The target is an EthD domain-containing protein from Mycobacterium: MAGKGIFLVVSRPTSPEDDVEFNRWYNEHHVPDSLLLPGFVRARRFRLAKEQLLPERATAPGFEYVTIYEIDDVDLVPDARALLPRLMGVSAQFFTDALDRDTMRAFVFEQVADIDEPTVLPDGVAALADVPSPSSP

The starting binder is a 78-residue minibinder: SKEEIKKEMLKEFEKVMEKFRKDPEDFDSAYELLERIRKKALKKHGGSKFVKEVAYKLFLALLKAYKEFKKEKRKKKQ

Computed backbone of the complex, before any changes:
């Protein structure tokens, strides 16, 4: 049975001055190339937001960016792992010093649930929360 | 010329893909052949940046073919 997962990479530019080059390299070379690895199907990149939902749990993170690759079959991770050095080798001419490799961390996670439905409210309570529908033009 | 280099490498790449299609599980054999083509072209053309760019794209093509093979193998297993 094929299990879905993600490859999660936390990273940061070597310095604030390297931010533009860091993102250019990720967006134009590293991520698109990595999406050719077996099992990798989509990637999304995120910058640490100014506003944190739990600020006291977000101190000193050690990274500024997260790249999340969706994996449609984690059983392919060994294949992707074997291919990654070759991919990096042929891509070496595009490599940038803007990535802080000393602090980069990367993890594969298996999906344990897929939840997209909010809590179901009782009918009486749900009626209190109703918002009138917009009128037709 | 760049066009001659590209045509030469693409012609040799057809052999890489032929080898890959005969045994897609053996990516390493196809990769080794591609590496020989890359090294030969680099030696012939003095470490040309253009040769490196063509070799990079040919590797991506081989990798994409392997990815599709593994995807199709997964579908049959389901």

The site on the target is largely helical. It offers a nonpolar surface that includes Leu36, Pro38, Leu83, Leu87, Val90 and Phe94, with charges at Asp33, Asp73, Asp75, Asp79 and Arg86. The binder lays its third helix across this surface, supported by its second. Every structure and binding outcome here is computed by a model, and none is measured in an assay. Each variant is compared with the parent sequence, the best design up to that point.

Q: Binder Leu60 and Lys64, in the third helix, both rest on target Leu36. With Leu60→Gln and Lys64→Leu, does predicted binding go up, go down or stay flat?

A: Down. Both still touch target Leu36, and Gln60 adds a hydrogen bond to target Asp33, but binder Phe59 loses target Arg86 and Leu87. The new bond may not repay the lost packing.

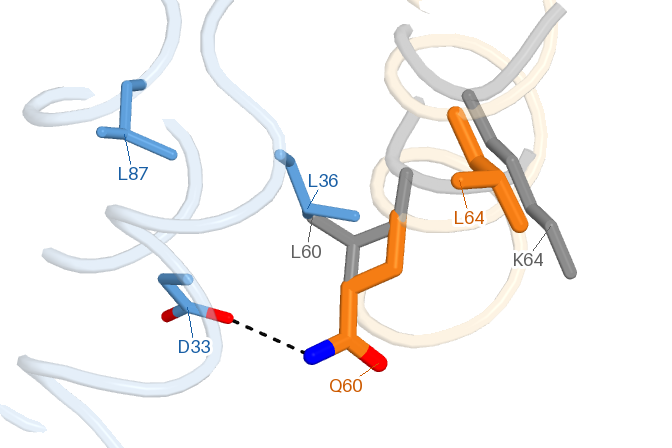
Leu60→Gln and Lys64→Leu near target Asp33, Leu36 and Leu87, with old side chains in gray, new ones in orange and target residues in blue. Throughout, dashed lines are the polar contacts of just the one model drawn; only those that persist from model to model count as bonds in the text.

Q: Binder Tyr66 lies against target Pro38 and Leu83, while Lys70 touches target Leu76 and forms a salt bridge with Asp79. What happens in the model with Tyr66→Arg and Lys70→Asn?

A: Predicted binding gets weaker. Arg66 takes over the bridge to target Asp79, and Asn70 makes no lasting contact. The pair probably gives up nonpolar coverage merely to relocate a charge.

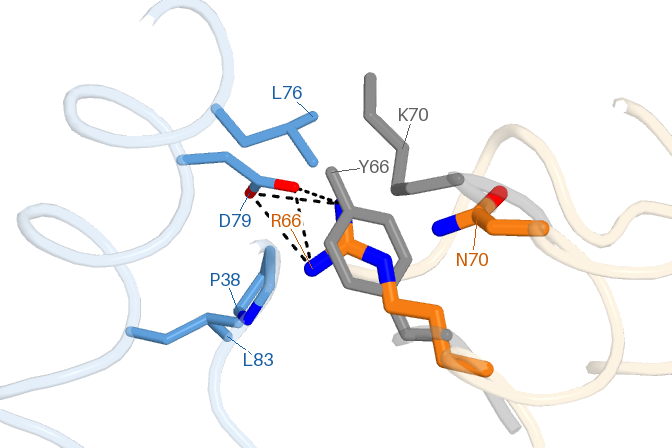
Tyr66→Arg and Lys70→Asn near target Pro38, Leu76, Asp79 and Leu83.

Q: Binder Asp28, in the second helix, pairs with target Arg86. Phe59 covers target Arg86, Leu87 and Val90, and Arg74 bonds to target Asp73 and the Asp72 backbone. Is a variant with Asp28→Ala, Phe59→Ile and Arg74→Tyr predicted to bind more tightly?

A: No, far less tightly. The model cannot place it with confidence. Two salt-bridging side chains and an aromatic ring go at once, so the cause cannot be narrowed down.

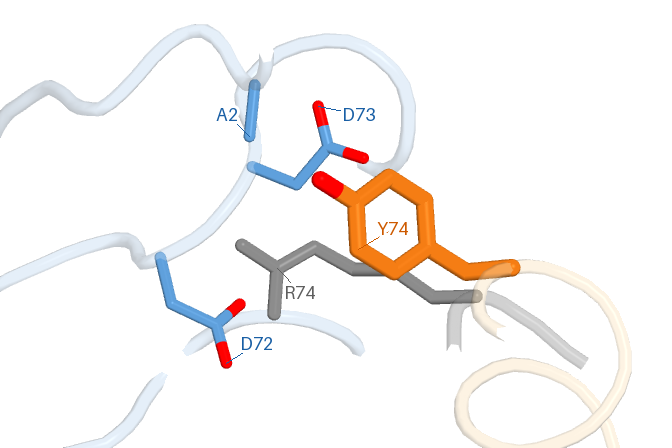
Arg74→Tyr near target Ala2, Asp72 and Asp73.

Q: Binder Lys52 grazes target Gln93. Tyr56 hydrogen-bonds to target Asp33 and touches Val90, Ser91 and Phe94. Lys67 hydrogen-bonds to the target backbone at Leu35 and Phe40. Would Lys52→Leu, Tyr56→Arg and Lys67→Val be expected to bind better or worse?

A: Much worse, with no dependable pose. Valine cannot donate lysine's side-chain hydrogen bonds and arginine lacks tyrosine's ring, so either could contribute.

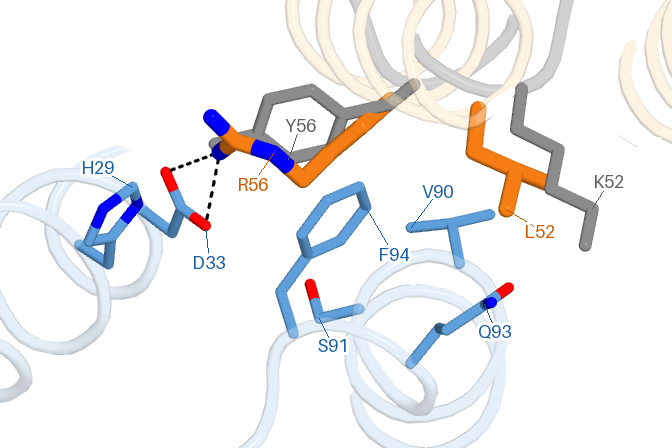
Tyr56→Arg and Lys52→Leu near target Asp33, Val90, Gln93 and Phe94.

Q: Binder Lys49 only brushes target Gln93, whereas Lys67 also leans on target Leu36 and Leu37 as it reaches the backbone. If a variant with Lys49→Arg and Lys67→Leu were built, should we expect it to beat the parent sequence?

A: Probably not; it is predicted to fall far short, again without a reliable pose. The edit at 49 is conservative and peripheral, so suspicion falls on the loss of Lys67's amino group.

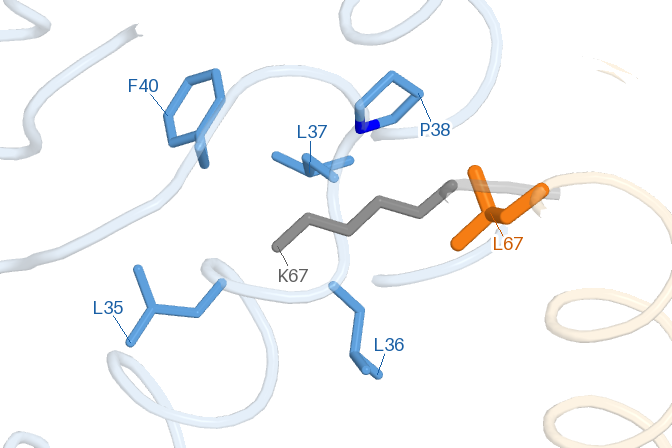
Lys67→Leu near target Leu35, Leu36, Leu37 and Phe40.

Q: Binder Asp28 pairs with target Arg86, and Glu53 skims target Gln93. Are Asp28→Leu and Glu53→Val together enhancing, neutral or detrimental for predicted affinity?

A: Detrimental. Leu28 rests against target Arg86, and Val53 only skims target Gln93 and Phe94. Packing is probably a poor substitute for the salt bridge.

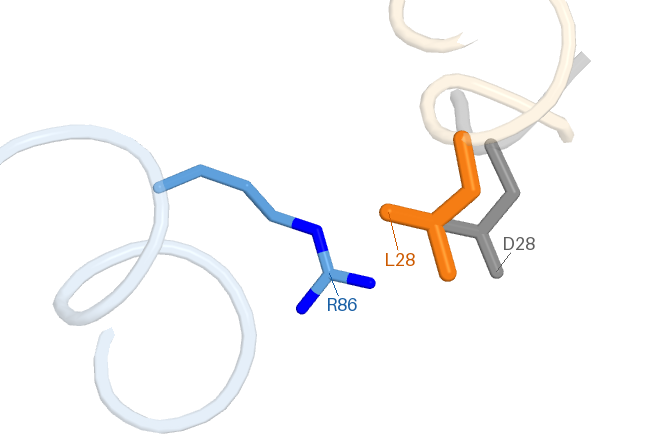
Asp28→Leu beside target Arg86.

Q: Neither binder Glu25, in a loop, nor Lys77, near the end of the third helix, keeps contact with the target. With Glu25→Asp and Lys77→Glu, is predicted binding up, down or flat?

A: Up, and both edits enter the parent sequence. Neither new residue holds a target contact, though binder Arg74 gains a salt bridge to target Asp75. Any effect seems indirect, and the contacts do not establish its cause.

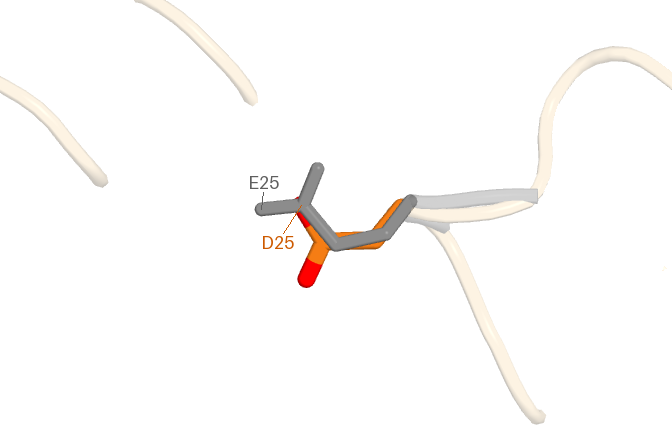
Glu25→Asp, with no target residue close enough to be drawn.

Q: Binder Tyr31, in the second helix, lies on target Arg86, and Glu53 remains at the edge by target Gln93. What does the model make of Tyr31→Trp and Glu53→Asn?

A: Predicted binding improves, and both edits are kept. Trp31 spans target Arg86 and Val90, while Asn53 stays marginal. The broader ring plausibly helps, although binder Tyr56 and Phe59 shed some contacts and neither edit is tested alone.

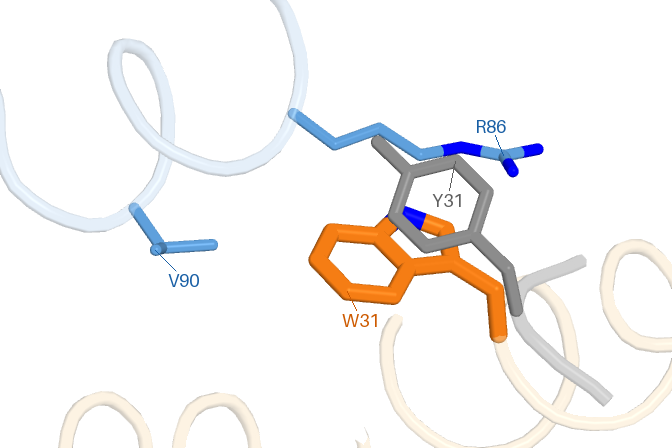
Tyr31→Trp beside target Arg86 and Val90.

Q: Binder Phe27 touches target Leu83, and Lys67 bonds to the target backbone while lying along Leu36, Leu37 and Pro38. Do Phe27→Tyr and Lys67→Phe give tighter predicted binding?

A: No, much looser, and the pose becomes uncertain. Tyr27 may contribute, but the result suggests that nonpolar bulk at 67 cannot replace hydrogen bonds.

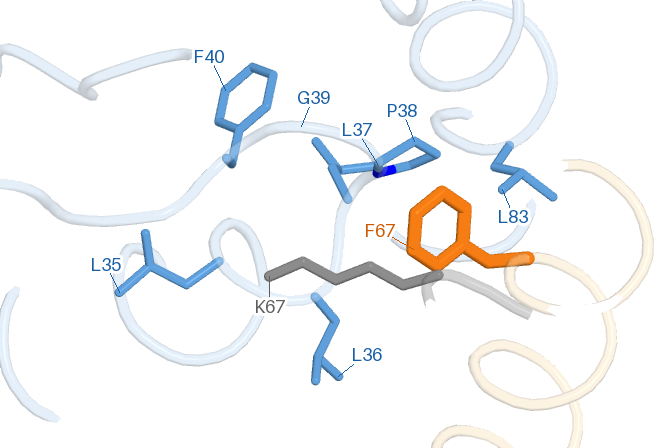
Lys67→Phe near target Leu35, Leu36, Leu37, Pro38 and Phe40.

Q: Binder Tyr56 hydrogen-bonds to target Asp33 and touches Phe94, and Tyr66 covers target Pro38 and Leu83. Would Tyr56→Phe with Tyr66→Leu bind better or worse in the model?

A: Far worse. Phe56 meets target Val90, Ser91 and Phe94 but has no hydroxyl for Asp33. Leu66 keeps only target Leu83, and binder Arg74 loses target Asp75. The missing hydrogen bond and the smaller side chain at 66 are both plausible costs.

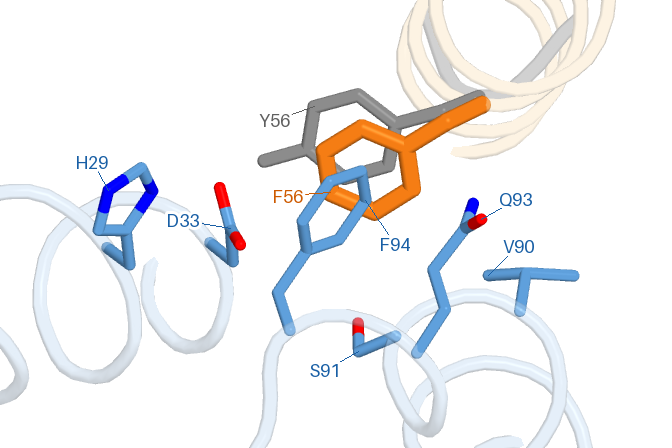
Tyr56→Phe near target Asp33, Val90, Ser91 and Phe94.

Q: Binder Leu60 touches target Asp33 and Leu36, and Leu63 touches target Leu83. If built, would a variant with Leu60→Ile and Leu63→Phe be expected to outdo the parent sequence?

A: Probably not; it is predicted to fall short. Ile60 keeps only target Leu36, while Phe63 reaches target Leu36, Leu83, Arg86, Leu87 and Val90. Touching more need not mean fitting better, and the ring may crowd this spot.

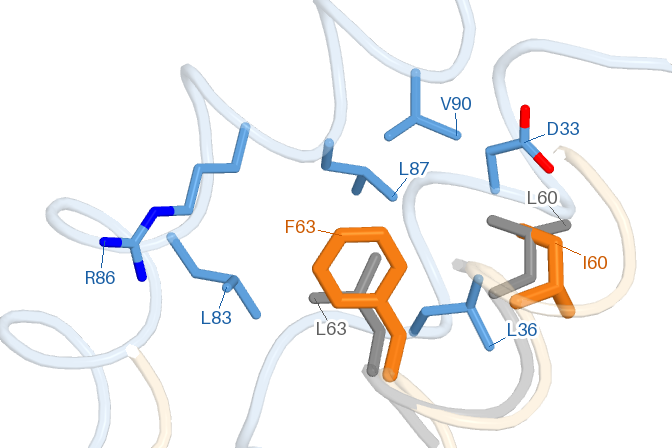
Leu63→Phe and Leu60→Ile among target Asp33, Leu36, Leu83, Leu87 and Val90.

Q: Binder Phe27 sits on target Leu83, and Phe59 on target Val90. Are Phe27→Trp and Phe59→Tyr enhancing, neutral or detrimental for modelled affinity?

A: Strongly detrimental. Both keep their partners and Trp27 adds target Arg86, though binder Leu60 loses target Asp33. These small shifts do not explain so large a drop.

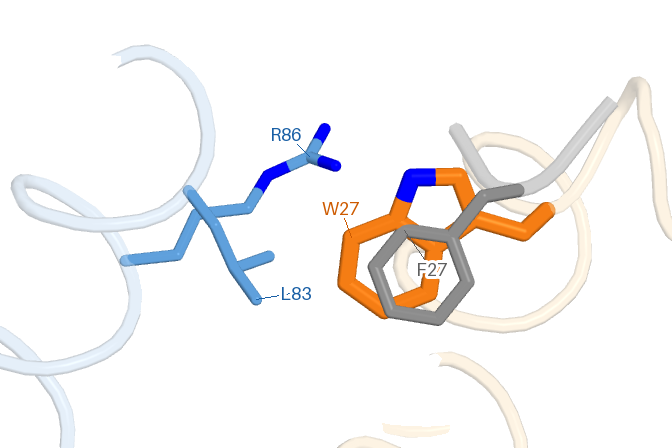
Phe27→Trp beside target Leu83 and Arg86.

Q: Binder Phe59 touches target Val90, while Arg74 bridges target Asp73 and Asp75 and touches Leu76. With Phe59→Val and Arg74→His, is computed binding up, down or flat?

A: Sharply down. Val59 still meets target Val90, but binder Trp31 no longer does. His74 hydrogen-bonds to target Asp73 and forms neither salt bridge. A shorter, mostly neutral side chain probably serves this acidic patch poorly, and valine offers less surface at 59.

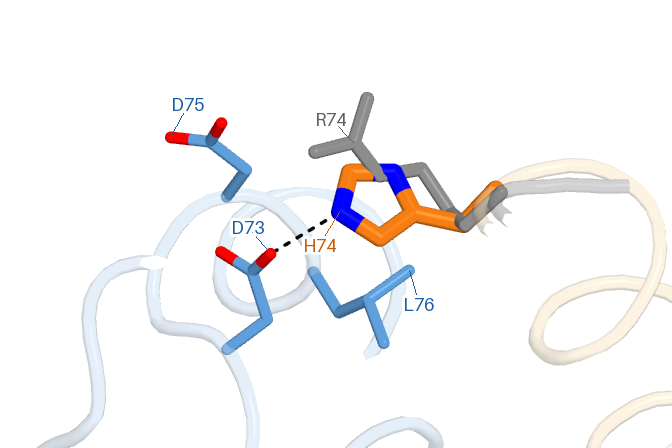
Arg74→His near target Asp73, Asp75 and Leu76.

Q: Binder Lys19, in the first helix, and Leu34, in the second, have no lasting target contacts. Tyr56 bonds to target Asp33 and touches Phe94. What happens to predicted binding with Lys19→Leu, Leu34→Phe and Tyr56→His?

A: It improves, and all three edits join the parent sequence. His56 keeps the bond to target Asp33 and touches Ser91 and Phe94. Phe34 and binder Arg38 reach target Val90, binder Lys52 engages target Gln93, and Leu19 stays out of the interface. Added packing with the hydrogen bond preserved is a plausible reason, though no single edit can take the credit.

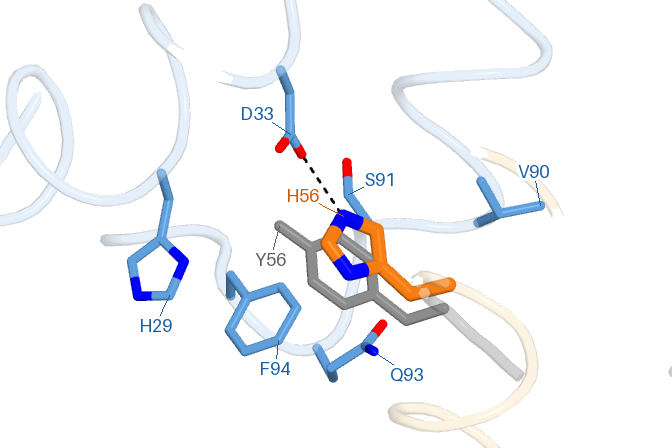
Tyr56→His near target Asp33, Ser91, Gln93 and Phe94.

Q: Binder Phe34 and Arg38 both touch target Val90, and Leu60 touches target Asp33 and Leu36. Do Phe34→Trp, Arg38→Ile and Leu60→Tyr tighten predicted binding?

A: No, they loosen it greatly. Tyr60 hydrogen-bonds to target Asp33 and reaches Val90, but Trp34 and Ile38 lose the target, and binder Lys52 and Asn53 release target Gln93. The larger rings may disturb how the helices sit.

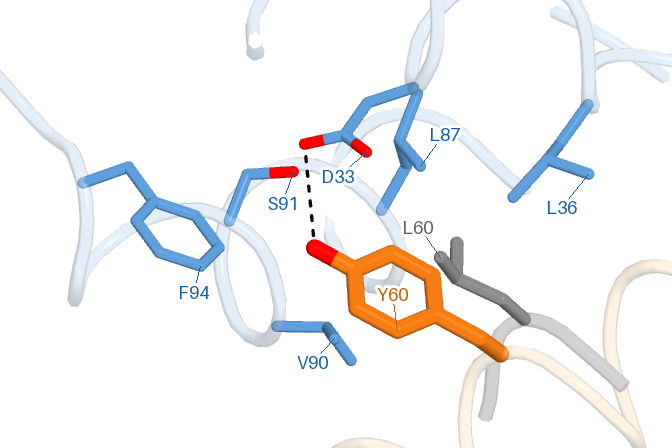
Leu60→Tyr near target Asp33, Leu36, Leu87 and Val90.

Q: Binder Trp31 spans target Arg86 and Val90, and Tyr66 covers target Pro38 and Leu83. Would Trp31→Ser with Tyr66→Trp be predicted to bind better or worse?

A: Much worse. Trp66 adds target Asp79 and Ser31 hydrogen-bonds to target Arg86, but binder Asp28 loses its salt bridge, and Phe34 and Arg38 leave target Val90. Removing the ring at 31 may unseat the second helix.

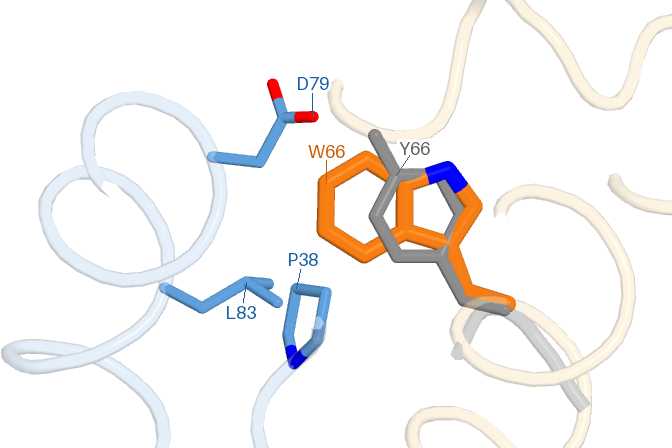
Tyr66→Trp near target Pro38, Asp79 and Leu83.

Q: Binder Asp28 pairs with target Arg86, Phe59 covers target Arg86, Leu87 and Val90, and Lys67 bonds to the target backbone. Would a variant built with Asp28→Asn, Phe59→Met and Lys67→Asp be expected to beat the parent sequence?

A: Probably not; it is predicted to trail far behind, with no trustworthy pose. Aspartate would likely repel the backbone carbonyls that lysine bonds to, though the other edits also remove a charge and a ring.

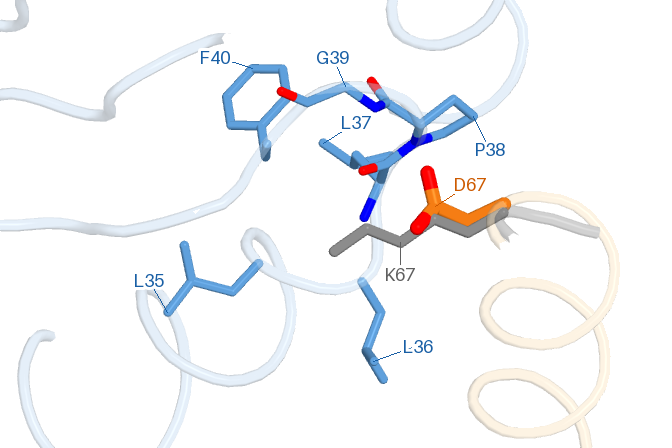
Lys67→Asp near target Leu35, Leu36, Leu37 and Phe40, with the variant laid onto the earlier design's pose.

Q: Binder Phe34 touches target Val90, and Arg74 bridges target Asp73 and Asp75. Are Phe34→Ala and Arg74→Lys enhancing, neutral or detrimental for computed affinity?

A: Strongly detrimental. Ala34 loses the target, binder Arg38 leaves target Val90, and contacts with target Gln93 thin out. Lys74 bridges only to target Asp75, perhaps because arginine's broader charged tip is better at spanning both acids.

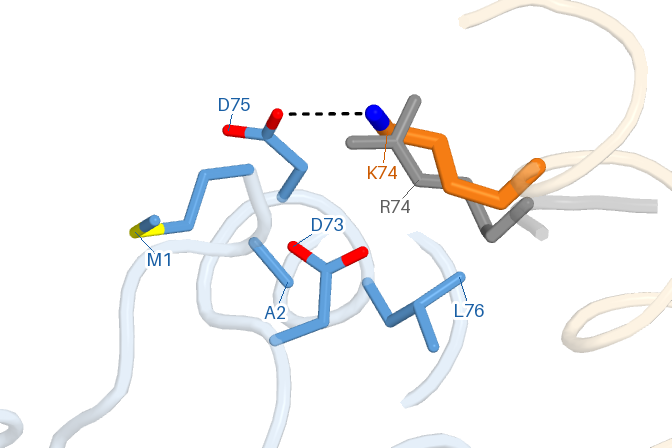
Arg74→Lys near target Asp73, Asp75 and Leu76.

Q: Binder Arg38 touches target Val90, and Leu63 nestles among target Leu36, Leu83 and Leu87. With Arg38→Pro and Leu63→Glu, is predicted binding up, down or flat?

A: Far down. The new proline makes no lasting contact and may distort the second helix. Glu63 touches target Leu36 and Leu37 but leaves Leu83 and Leu87, probably because a charge is unwelcome among leucines.

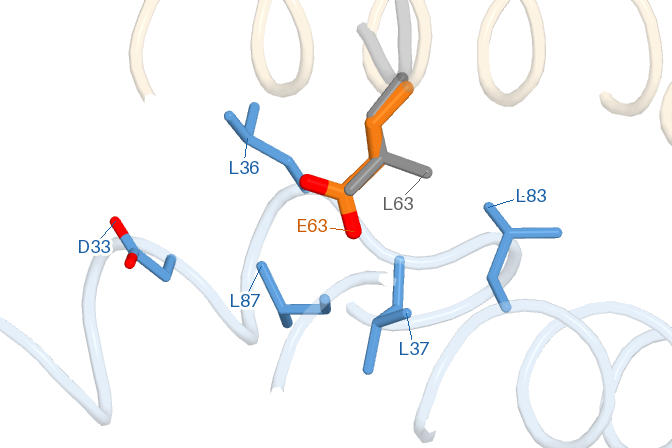
Leu63→Glu among target Leu36, Leu37, Leu83 and Leu87.

The best design overall carries Lys19→Leu, Glu25→Asp, Tyr31→Trp, Leu34→Phe, Glu53→Asn, Tyr56→His and Lys77→Glu. It is predicted to bind far better than the starting binder, and its interface is modelled with confidence.

Its sequence is: SKEEIKKEMLKEFEKVMELFRKDPDDFDSAWELFERIRKKALKKHGGSKFVKNVAHKLFLALLKAYKEFKKEKRKKEQ

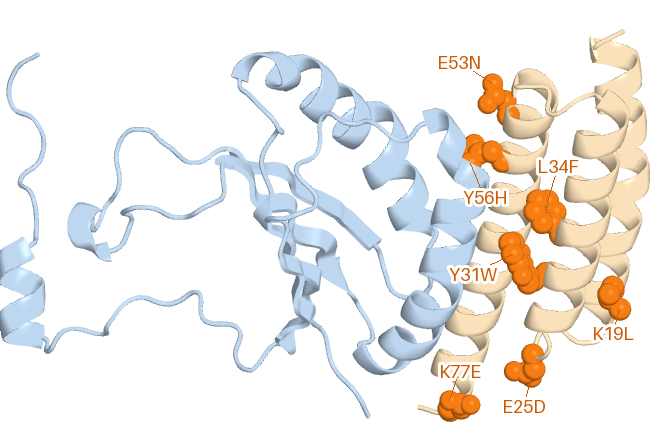
The final complex, with the target in pale blue, the binder in pale orange and side chains that differ from the start as orange spheres.

What does this target want from a binder? Because the edits came in groups, each preference is an inference. The predictions favor a closely fitted nonpolar center, with binder Phe59, Leu60 and Leu63 over target Leu36, Leu83, Leu87 and Val90. Around it they favor aromatic rings: binder Phe27 and Tyr66 by target Leu83, and Trp31 and Phe34 by target Val90.

They also favor particular polar partners. Binder Lys67 bonds to the target backbone at Leu35 and Phe40, and every variant replacing it loses a confident pose. Position 56 suits a ring that can hydrogen-bond to target Asp33, such as histidine. Binder Asp28 matches the charge of target Arg86, Lys70 that of target Asp79, and Arg74 those of target Asp73 and Asp75.

The predictions argue against giving up these polar partners, shrinking the rings, putting charge among the leucines or proline in a helix, and adding bulk to the center simply to touch more of the target.